The site to be covered on this stress-response A/B barrel domain-containing protein from Filobasidium floriforme is long and largely nonpolar. A binder has to fit against a helical stretch of aliphatic side chains, broken by an arginine and a lysine, and continue onto the neighboring loops and strands. The starting design is a 68-residue minibinder with two helices.

Target sequence: MLPRILTTAAITTTLLRQTIKKMAPVTHIVGFRFKPTVSEEDKQRLIREMVGLGKNCVKEDGKPYILSLTGGPQSSPEKAFATPHDLVFHVLFASAADRDYYLEKDQAHKKFGGETAAKLLDGENGGVVVLDFEHVLEG

Starting design: MSERGRRILREQKEGLKRLVERTIERLIREVREAGLSREDERKLIEWLERERRELIELVDDSVDSVLR

Modelled complex:
């Protein structure tokens, strides 16, 4: 029978390690392709609204939580591998929990997705791509 | 990354470090009160001190590559 304090210490430090790993920053990358008939005016509106999420996404306390939101036109010269998307955005979160809140709860993101992105992006034909990763590898 | 984003990460980093420190210090206190032999107490406290250092390094590693 192991002493209780040894078991408690092992469990507690294991839980601490798990908690710290769950708080690792997360990068969320999205690629967008517009429907063929979308006007330049509407493209610029989507861009403004997407960029605006960096400030407009807040938690229930009213505080912004997105660390960085940047993006630009697809410009890769690697034509064999470059995806057929018009825009790429890089969104940085402090944790997976913040990324999950953005996707599942955030009202500004929900409104953008339902009112602007759904109308203007070619999502049913592969016009939305998502790549997420935790920052656990370093060069 | 914005100054706001950097502040959020630094606050999270410091909060995690405080959690590690408080938890390890509580465990050390409990070890001293557990009625172990002096040798077993010393060994377990040494192990907890190593865990503290490793956990602090884990906090730093998870955040600092993004803060650079």
């Amino acid at each position: 029978m192991l002493p209780r304090i040894l078991t408690t210490a092992a469990i507690t430090t294991t839980l601490l390690r798990q908690t710290i790993k769950k708080m690792a920053p997360v990068t969320h990358i999205v690629g967008f392709r517009f429907k063929p008939t979308v006007s330049e005016e509407d493209k610029q509106r989507l861009i403004r609204e997407m960029v605006g999420l960096g400030k407009n996404c807040v938690k229930e306390d009213g505080k912004p939580y997105i660390l960085s939101l940047t993006g630009g036109p697809q410009s890769s010269p690697e034509k064999a591998f470059a995806t057929p998307h018009d825009l790429v955005f890089h969104v940085l979160f402090a944790s997976a929990a913040d990324r999950d809140y953005y996707l599942e709860k955030d009202q500004a993101h929900k409104k953008f997705g339902g009112e602007t992105a759904a109308k203007l992006l070619d999502g049913e034909n592969g016009g939305v791509v998502v790549l997420d990763f935790e920052h656990v590898l370093e060069g | 990354m914005s100054e706001r984003g950097r502040r959020i990460l630094r606050e999270q980093k410091e909060g995690l470090k405080r959690l590690v420190e408080r938890t390890i210090e509580r465990l050390i206190r409990e070890v001293r009160e557990a009625g172990l032999s002096r040798e077993d107490e010393r060994k377990l406290i040494e192990w907890l001190e190593r865990e503290r250092r490793e956990l602090i390094e884990l906090v730093d590693d998870s955040v600092d590559s993004v803060l650079r």

All structures and binding effects here, however plausible, are computed rather than measured. Replacements always refer to the binder, and each variant is compared with the working design, the best one up to that point.

Consider L27I+E54Q, which is predicted to leave binding about the same. Binder Ile27 rests against target Ala9 and Thr12 just as the leucine does. In the second helix, Gln54 gives up the salt bridge to target Arg17, and binder Leu58 also loses contact with that arginine. The ion pair appears dispensable in this setting. The starting design remains the working design.

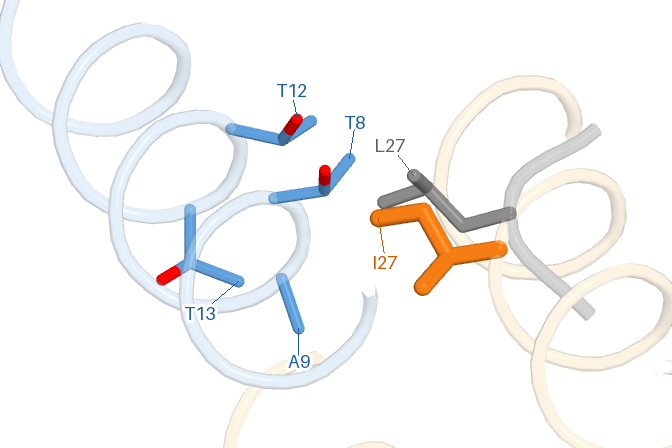
L27I beside target Thr8, Ala9, Thr12 and Thr13, with the old side chain in gray, the new one in orange and target residues in blue. The close-ups each come from a single predicted structure, whose polar contacts are dashed; the text follows the consensus of the predictions, so the two can differ.

Set against the working design, L16H+L27R+E30I+L55I underperforms it by a wide margin in the predictions. No reliable pose emerges, so the new contacts are unknown. Three of the replaced residues are interface leucines: binder Leu16 meets target Met23, Leu27 meets target Ala9 and Thr12, and Leu55 meets target Leu16, Arg17 and Ile20. Putting histidine and arginine on this nonpolar face may be costly, though no single replacement can be blamed.

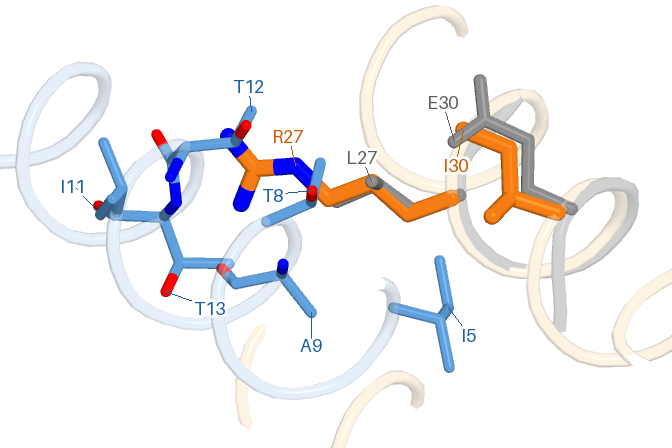
L27R and E30I laid onto the earlier design's pose, near target Ile5, Thr8, Ala9, Ile11, Thr12 and Thr13.

The L44A+V59A variant looks like a better binder in the models. Both replacements shrink side chains in the second helix. Position 44 only grazes target Leu6 before and after, while position 59 mostly withdraws from target Ile20. The gains lie elsewhere: binder Arg4 hydrogen-bonds to the backbone of target Pro64, binder Leu16 reaches target Ile20, and binder Trp47 reaches target Ala10. Binder Val31 and Leu36 leave target Ile5. The smaller residues may let the helices settle differently, and both alanines enter the working design.

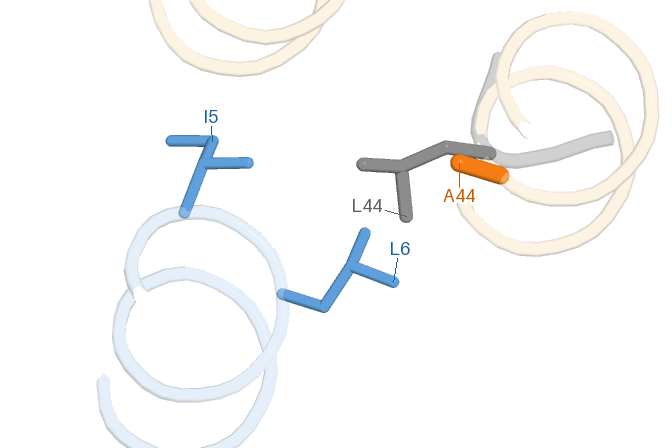
L44A with target Ile5 and Leu6.

Applied to this binder, L19F+L48F+L58M+A59P is predicted to be highly detrimental, and it yields no dependable pose. In the working design, binder Leu19 lies against target Leu16, and binder Leu58 against target Ile20 and Lys21, while positions 48 and 59 hardly reach the target. Proline lacks the amide hydrogen a helix needs, so Pro59 is a plausible culprit, but the two phenylalanines could also crowd the fold.

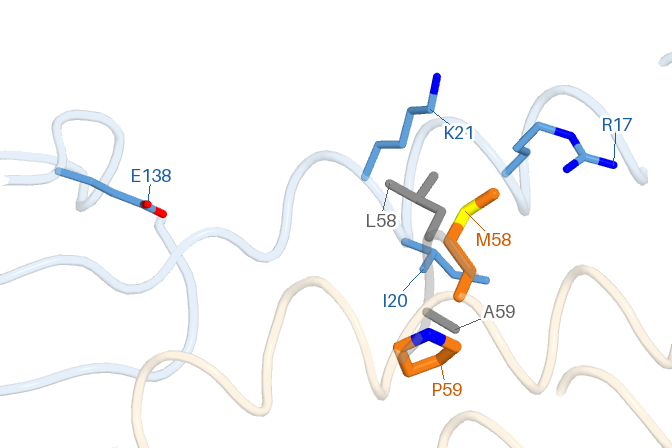
L58M and A59P near target Arg17, Ile20, Lys21 and Glu138.

Consider T23N+E30D, which makes little difference to computed binding. Binder Asn23 keeps the threonine's contact with target Leu16 and adds target Thr12. Binder Asp30, one methylene shorter than glutamate, still meets target Ile5. These first-helix positions seem to tolerate modest polar exchanges, but the variant is not kept.

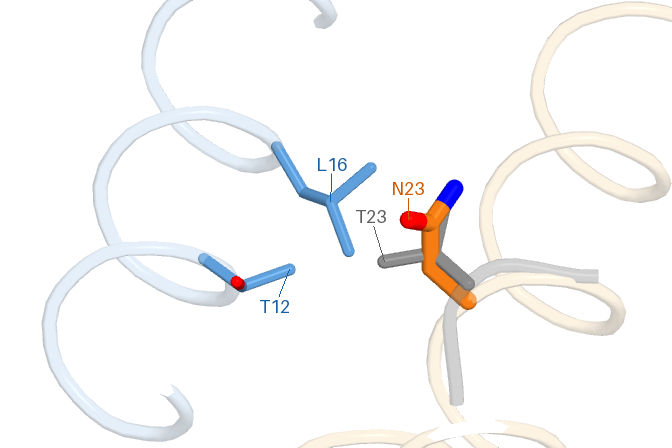
T23N next to target Thr12 and Leu16.

With R4L+V20T+L36Y+L58W, predicted binding falls far below that of the working design. Binder Leu4 touches target Pro64 but cannot form the arginine's hydrogen bond. Binder Tyr36 moves from target Pro3 to Leu2, bonding to its backbone, and binder Glu30 and Ala34 come away from target Ile5. Binder Trp58 only repeats the leucine's contacts with target Ile20 and Lys21, and position 20 stays marginal. Disturbance at both ends of the interface may account for the drop.

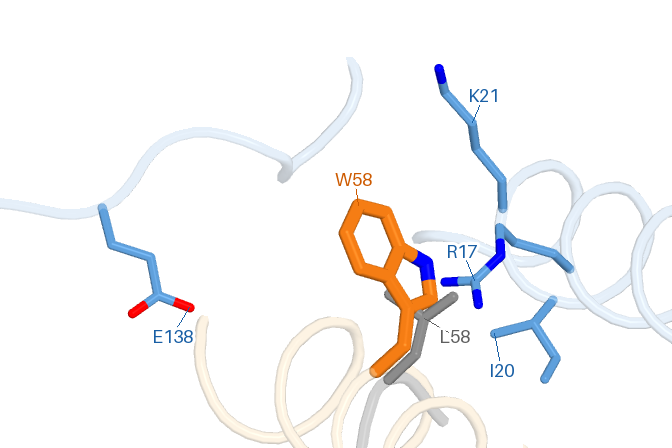
L58W with target Arg17, Ile20, Lys21 and Glu138.

The I8M+L55M variant looks like a worse binder in the models, although it touches more of the target. Binder Met8 lies against target Tyr65 and Leu67, where the isoleucine makes only glancing contact with Leu67 and Ala94. Binder Met55 adds target Thr13 to the leucine's partners, and binder Ser62 gains target Ala24. The contacts do not explain the decline, though ordering two flexible methionines may carry a cost.

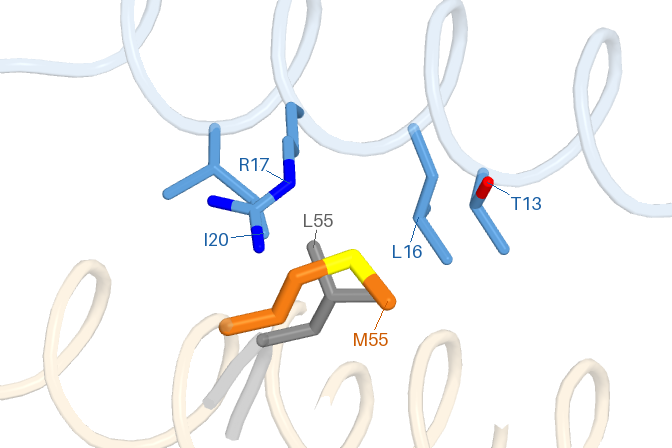
L55M among target Thr13, Leu16, Arg17 and Ile20.

In this binder, L19V+E54M is predicted to be roughly neutral. The shorter binder Val19 scarcely reaches target Leu16, and binder Leu16 loses target Ile20. Binder Met54 cannot pair with the charge of target Arg17. As with glutamine at this position, the salt bridge disappears without an evident penalty. The working design is unchanged.

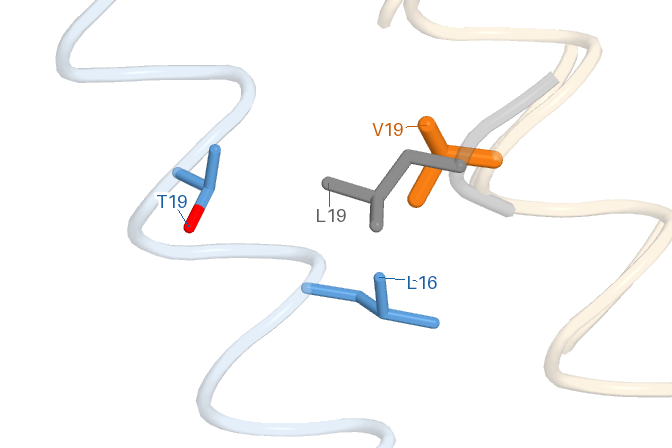
L19V beside target Leu16 and Thr19.

Consider R4D+S62M, which is expected to weaken binding. Binder Asp4, short and negatively charged, loses the hydrogen bond to target Pro64 and finds no lasting partner. Binder Met62 spreads over target Met23, Ala24, Pro25 and Leu137, an area the serine hardly engages. The loss at position 4 may outweigh this new packing, but the pair does not show what methionine would do alone.

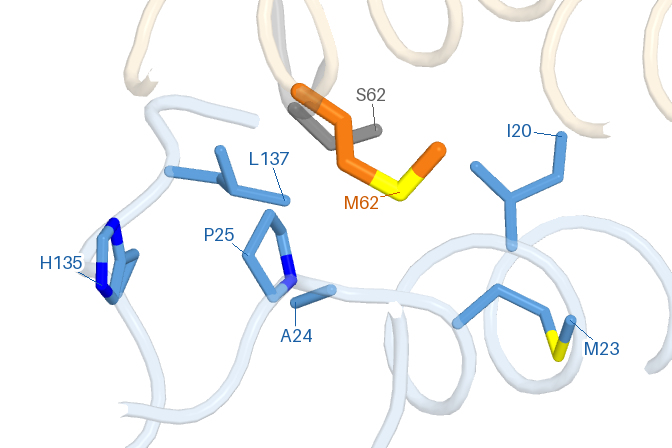
S62M among target Ile20, Met23, Ala24, Pro25, His135 and Leu137.

The pair I8L+V63A also underperforms the working design in the predictions. Binder Leu8 still brushes target Leu67 but no longer Ala94, and binder Ala63 loses the valine's faint contact with target Pro25. Binder Arg4 gains some packing against target Pro64. Such small contact changes offer no clear explanation.

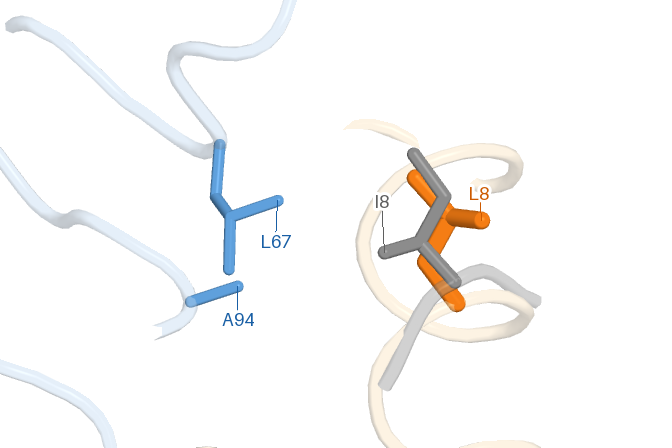
I8L near target Leu67 and Ala94.

The R4W variant looks like a stronger binder by computation, and here the effect belongs to one replacement. Binder Arg4 offers a hydrogen bond to the backbone of target Pro64, whereas Trp4 lies across target Pro64, Tyr65 and Leu67. A broad, rigid indole probably covers this nonpolar patch more profitably than a flexible, charged chain. Trp4 joins the working design.

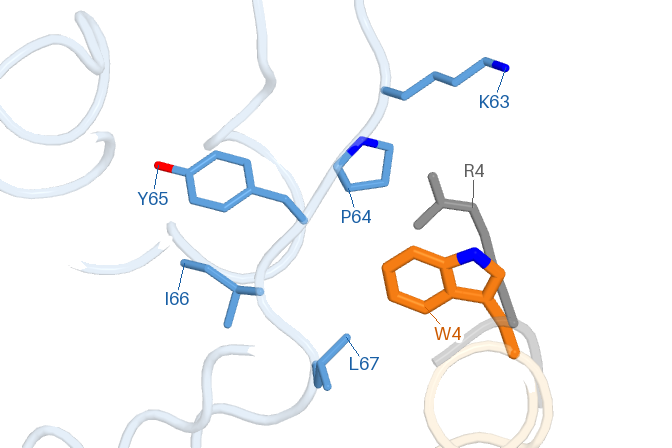
R4W with target Lys63, Pro64, Tyr65, Ile66 and Leu67.

Applied on its own, G5I is predicted to be very harmful to binding. Binder Ile5 presses on target Leu67, which the glycine only skims, and binder Ser65 gains a hydrogen bond to target His135. However, binder Trp4 loses target Pro64, and binder Met1 loses target Leu67 and Leu92. The bulky, branched side chain may wedge the start of the first helix away from the target.

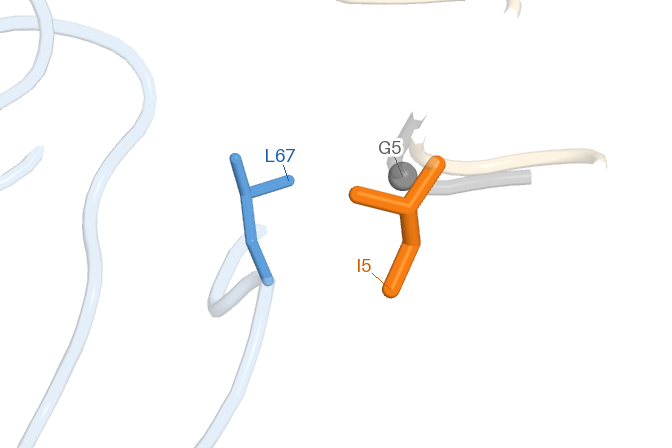
G5I beside target Leu67.

Consider G5A+I8V+S62I+S65V, which improves predicted binding. Binder Ala5 contacts target Leu67 with just a methyl group, and the smaller Val8 keeps hold of the same leucine. Binder Met1 again loses its contacts, yet Trp4 retains target Pro64. In the second helix, two barely engaged serines become nonpolar: binder Ile62 meets target Ile20, Ala24 and Leu137, and binder Val65 meets target His135 and Leu137.

Binder Val20, Leu36 and Asp61 also gain target Leu16, Ile5 and Leu137 respectively, while binder Val63 leaves target Pro25. A closer nonpolar fit in both regions is a reasonable reading, though the credit cannot be divided. All four replacements are carried forward.

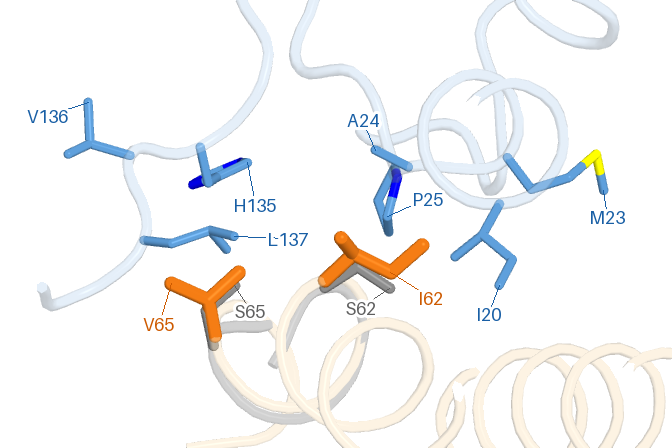
S62I and S65V with target Ile20, Met23, Ala24, Pro25, His135, Val136 and Leu137.

Against this working design, V8F+V66G fares far worse in the predictions. Binder Phe8 shifts from target Leu67 to Ala94, and Gly66 gives up the valine's contacts with target Pro25, Leu92 and His135. Binder Leu9 loses target Ala94, and binder Gln12 loses its hydrogen bonds to the backbones of target Met23 and Ala94. Added bulk at one position, a gap at the other, or both may unseat this region.

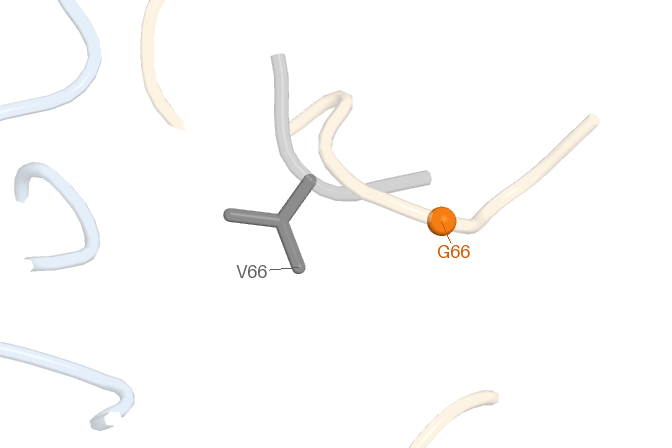
V66G, with the old binder laid onto the new pose and no target residue close enough to be drawn.

The W4L+L19P variant looks like a much poorer binder in the models. Binder Leu4 holds none of the tryptophan's contacts with target Pro64 through Leu67, and binder Pro19 loses target Leu16. The contacts recently gained by binder Val20, Leu36 and Asp61 vanish too. Removing the indole and placing a proline in mid-helix could each be damaging.

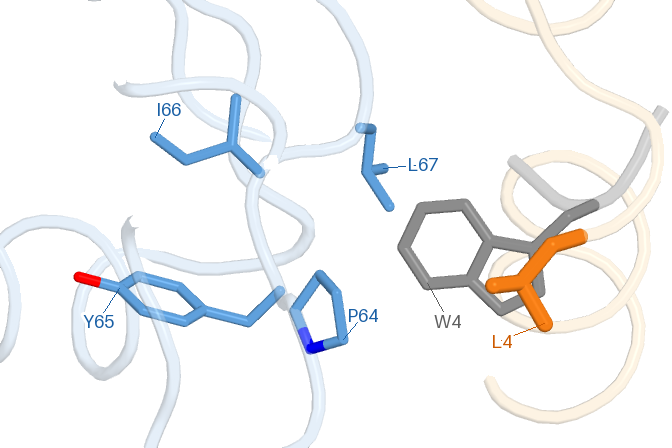
W4L near target Pro64, Tyr65, Ile66 and Leu67.

Applied to the working design, L9V+V20R is predicted to be severely detrimental, leaving no trustworthy pose. Binder Leu9 normally spans target Leu67 and Ala94, and binder Val20 sits against target Leu16. Valine may be too short for the first role, and arginine would bring a charge to the second, but neither idea can be checked against new contacts.

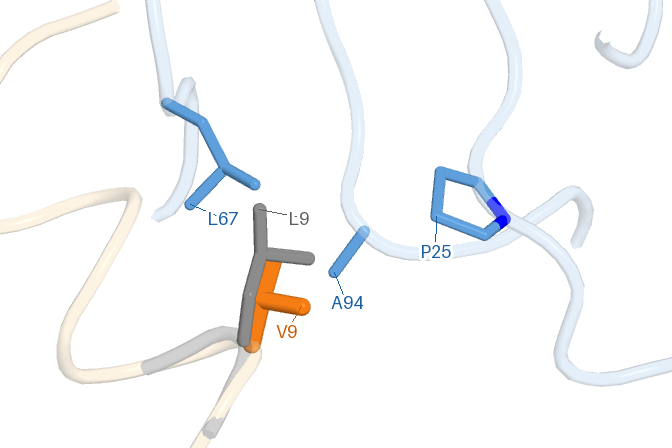
L9V laid onto the earlier design's pose, near target Pro25, Leu67 and Ala94.

The best design overall carries R4W+G5A+I8V+L44A+V59A+S62I+S65V. It is predicted to bind far better than the starting design, with a confidently modelled interface.

Final design: MSEWARRVLREQKEGLKRLVERTIERLIREVREAGLSREDERKAIEWLERERRELIELADDIVDVVLR

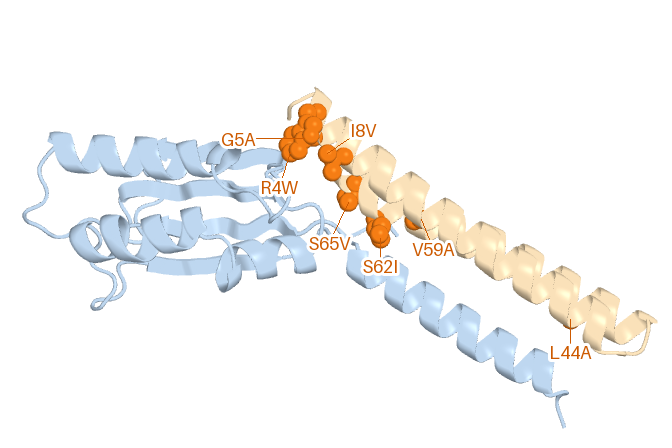
The whole final complex, with the target in pale blue, the binder in pale orange and side chains that differ from the start as orange spheres.

For this target, the predictions favor nonpolar side chains sized to their positions. The clearest case is tryptophan at binder position 4, covering target Pro64 through Leu67. Next to it, the best design uses alanine at 5, valine at 8 and leucine at 9 around target Leu67, while binder Gln12 hydrogen-bonds to the backbones of target Met23 and Ala94. Binder Ile62, Val65 and Val66 together cover the surface around target Ala24, Pro25, Leu92, His135 and Leu137.

Along the target's helix, the favored design keeps leucines at binder positions 16, 27, 55 and 58, valine at 20 and tryptophan at 47, with alanines at 44 and 59. There appears to be some freedom at binder positions 23 and 30, and the salt bridge from binder Glu54 to target Arg17 seems optional.

The predictions argue against isoleucine at binder position 5. Less directly, since these replacements come in groups, they also disfavor large residues at 8, leucine or aspartate at 4, glycine at 66, prolines within the helices and new charges on the nonpolar face. An added contact is a poor guide by itself, and matters less than whether the neighboring contacts survive.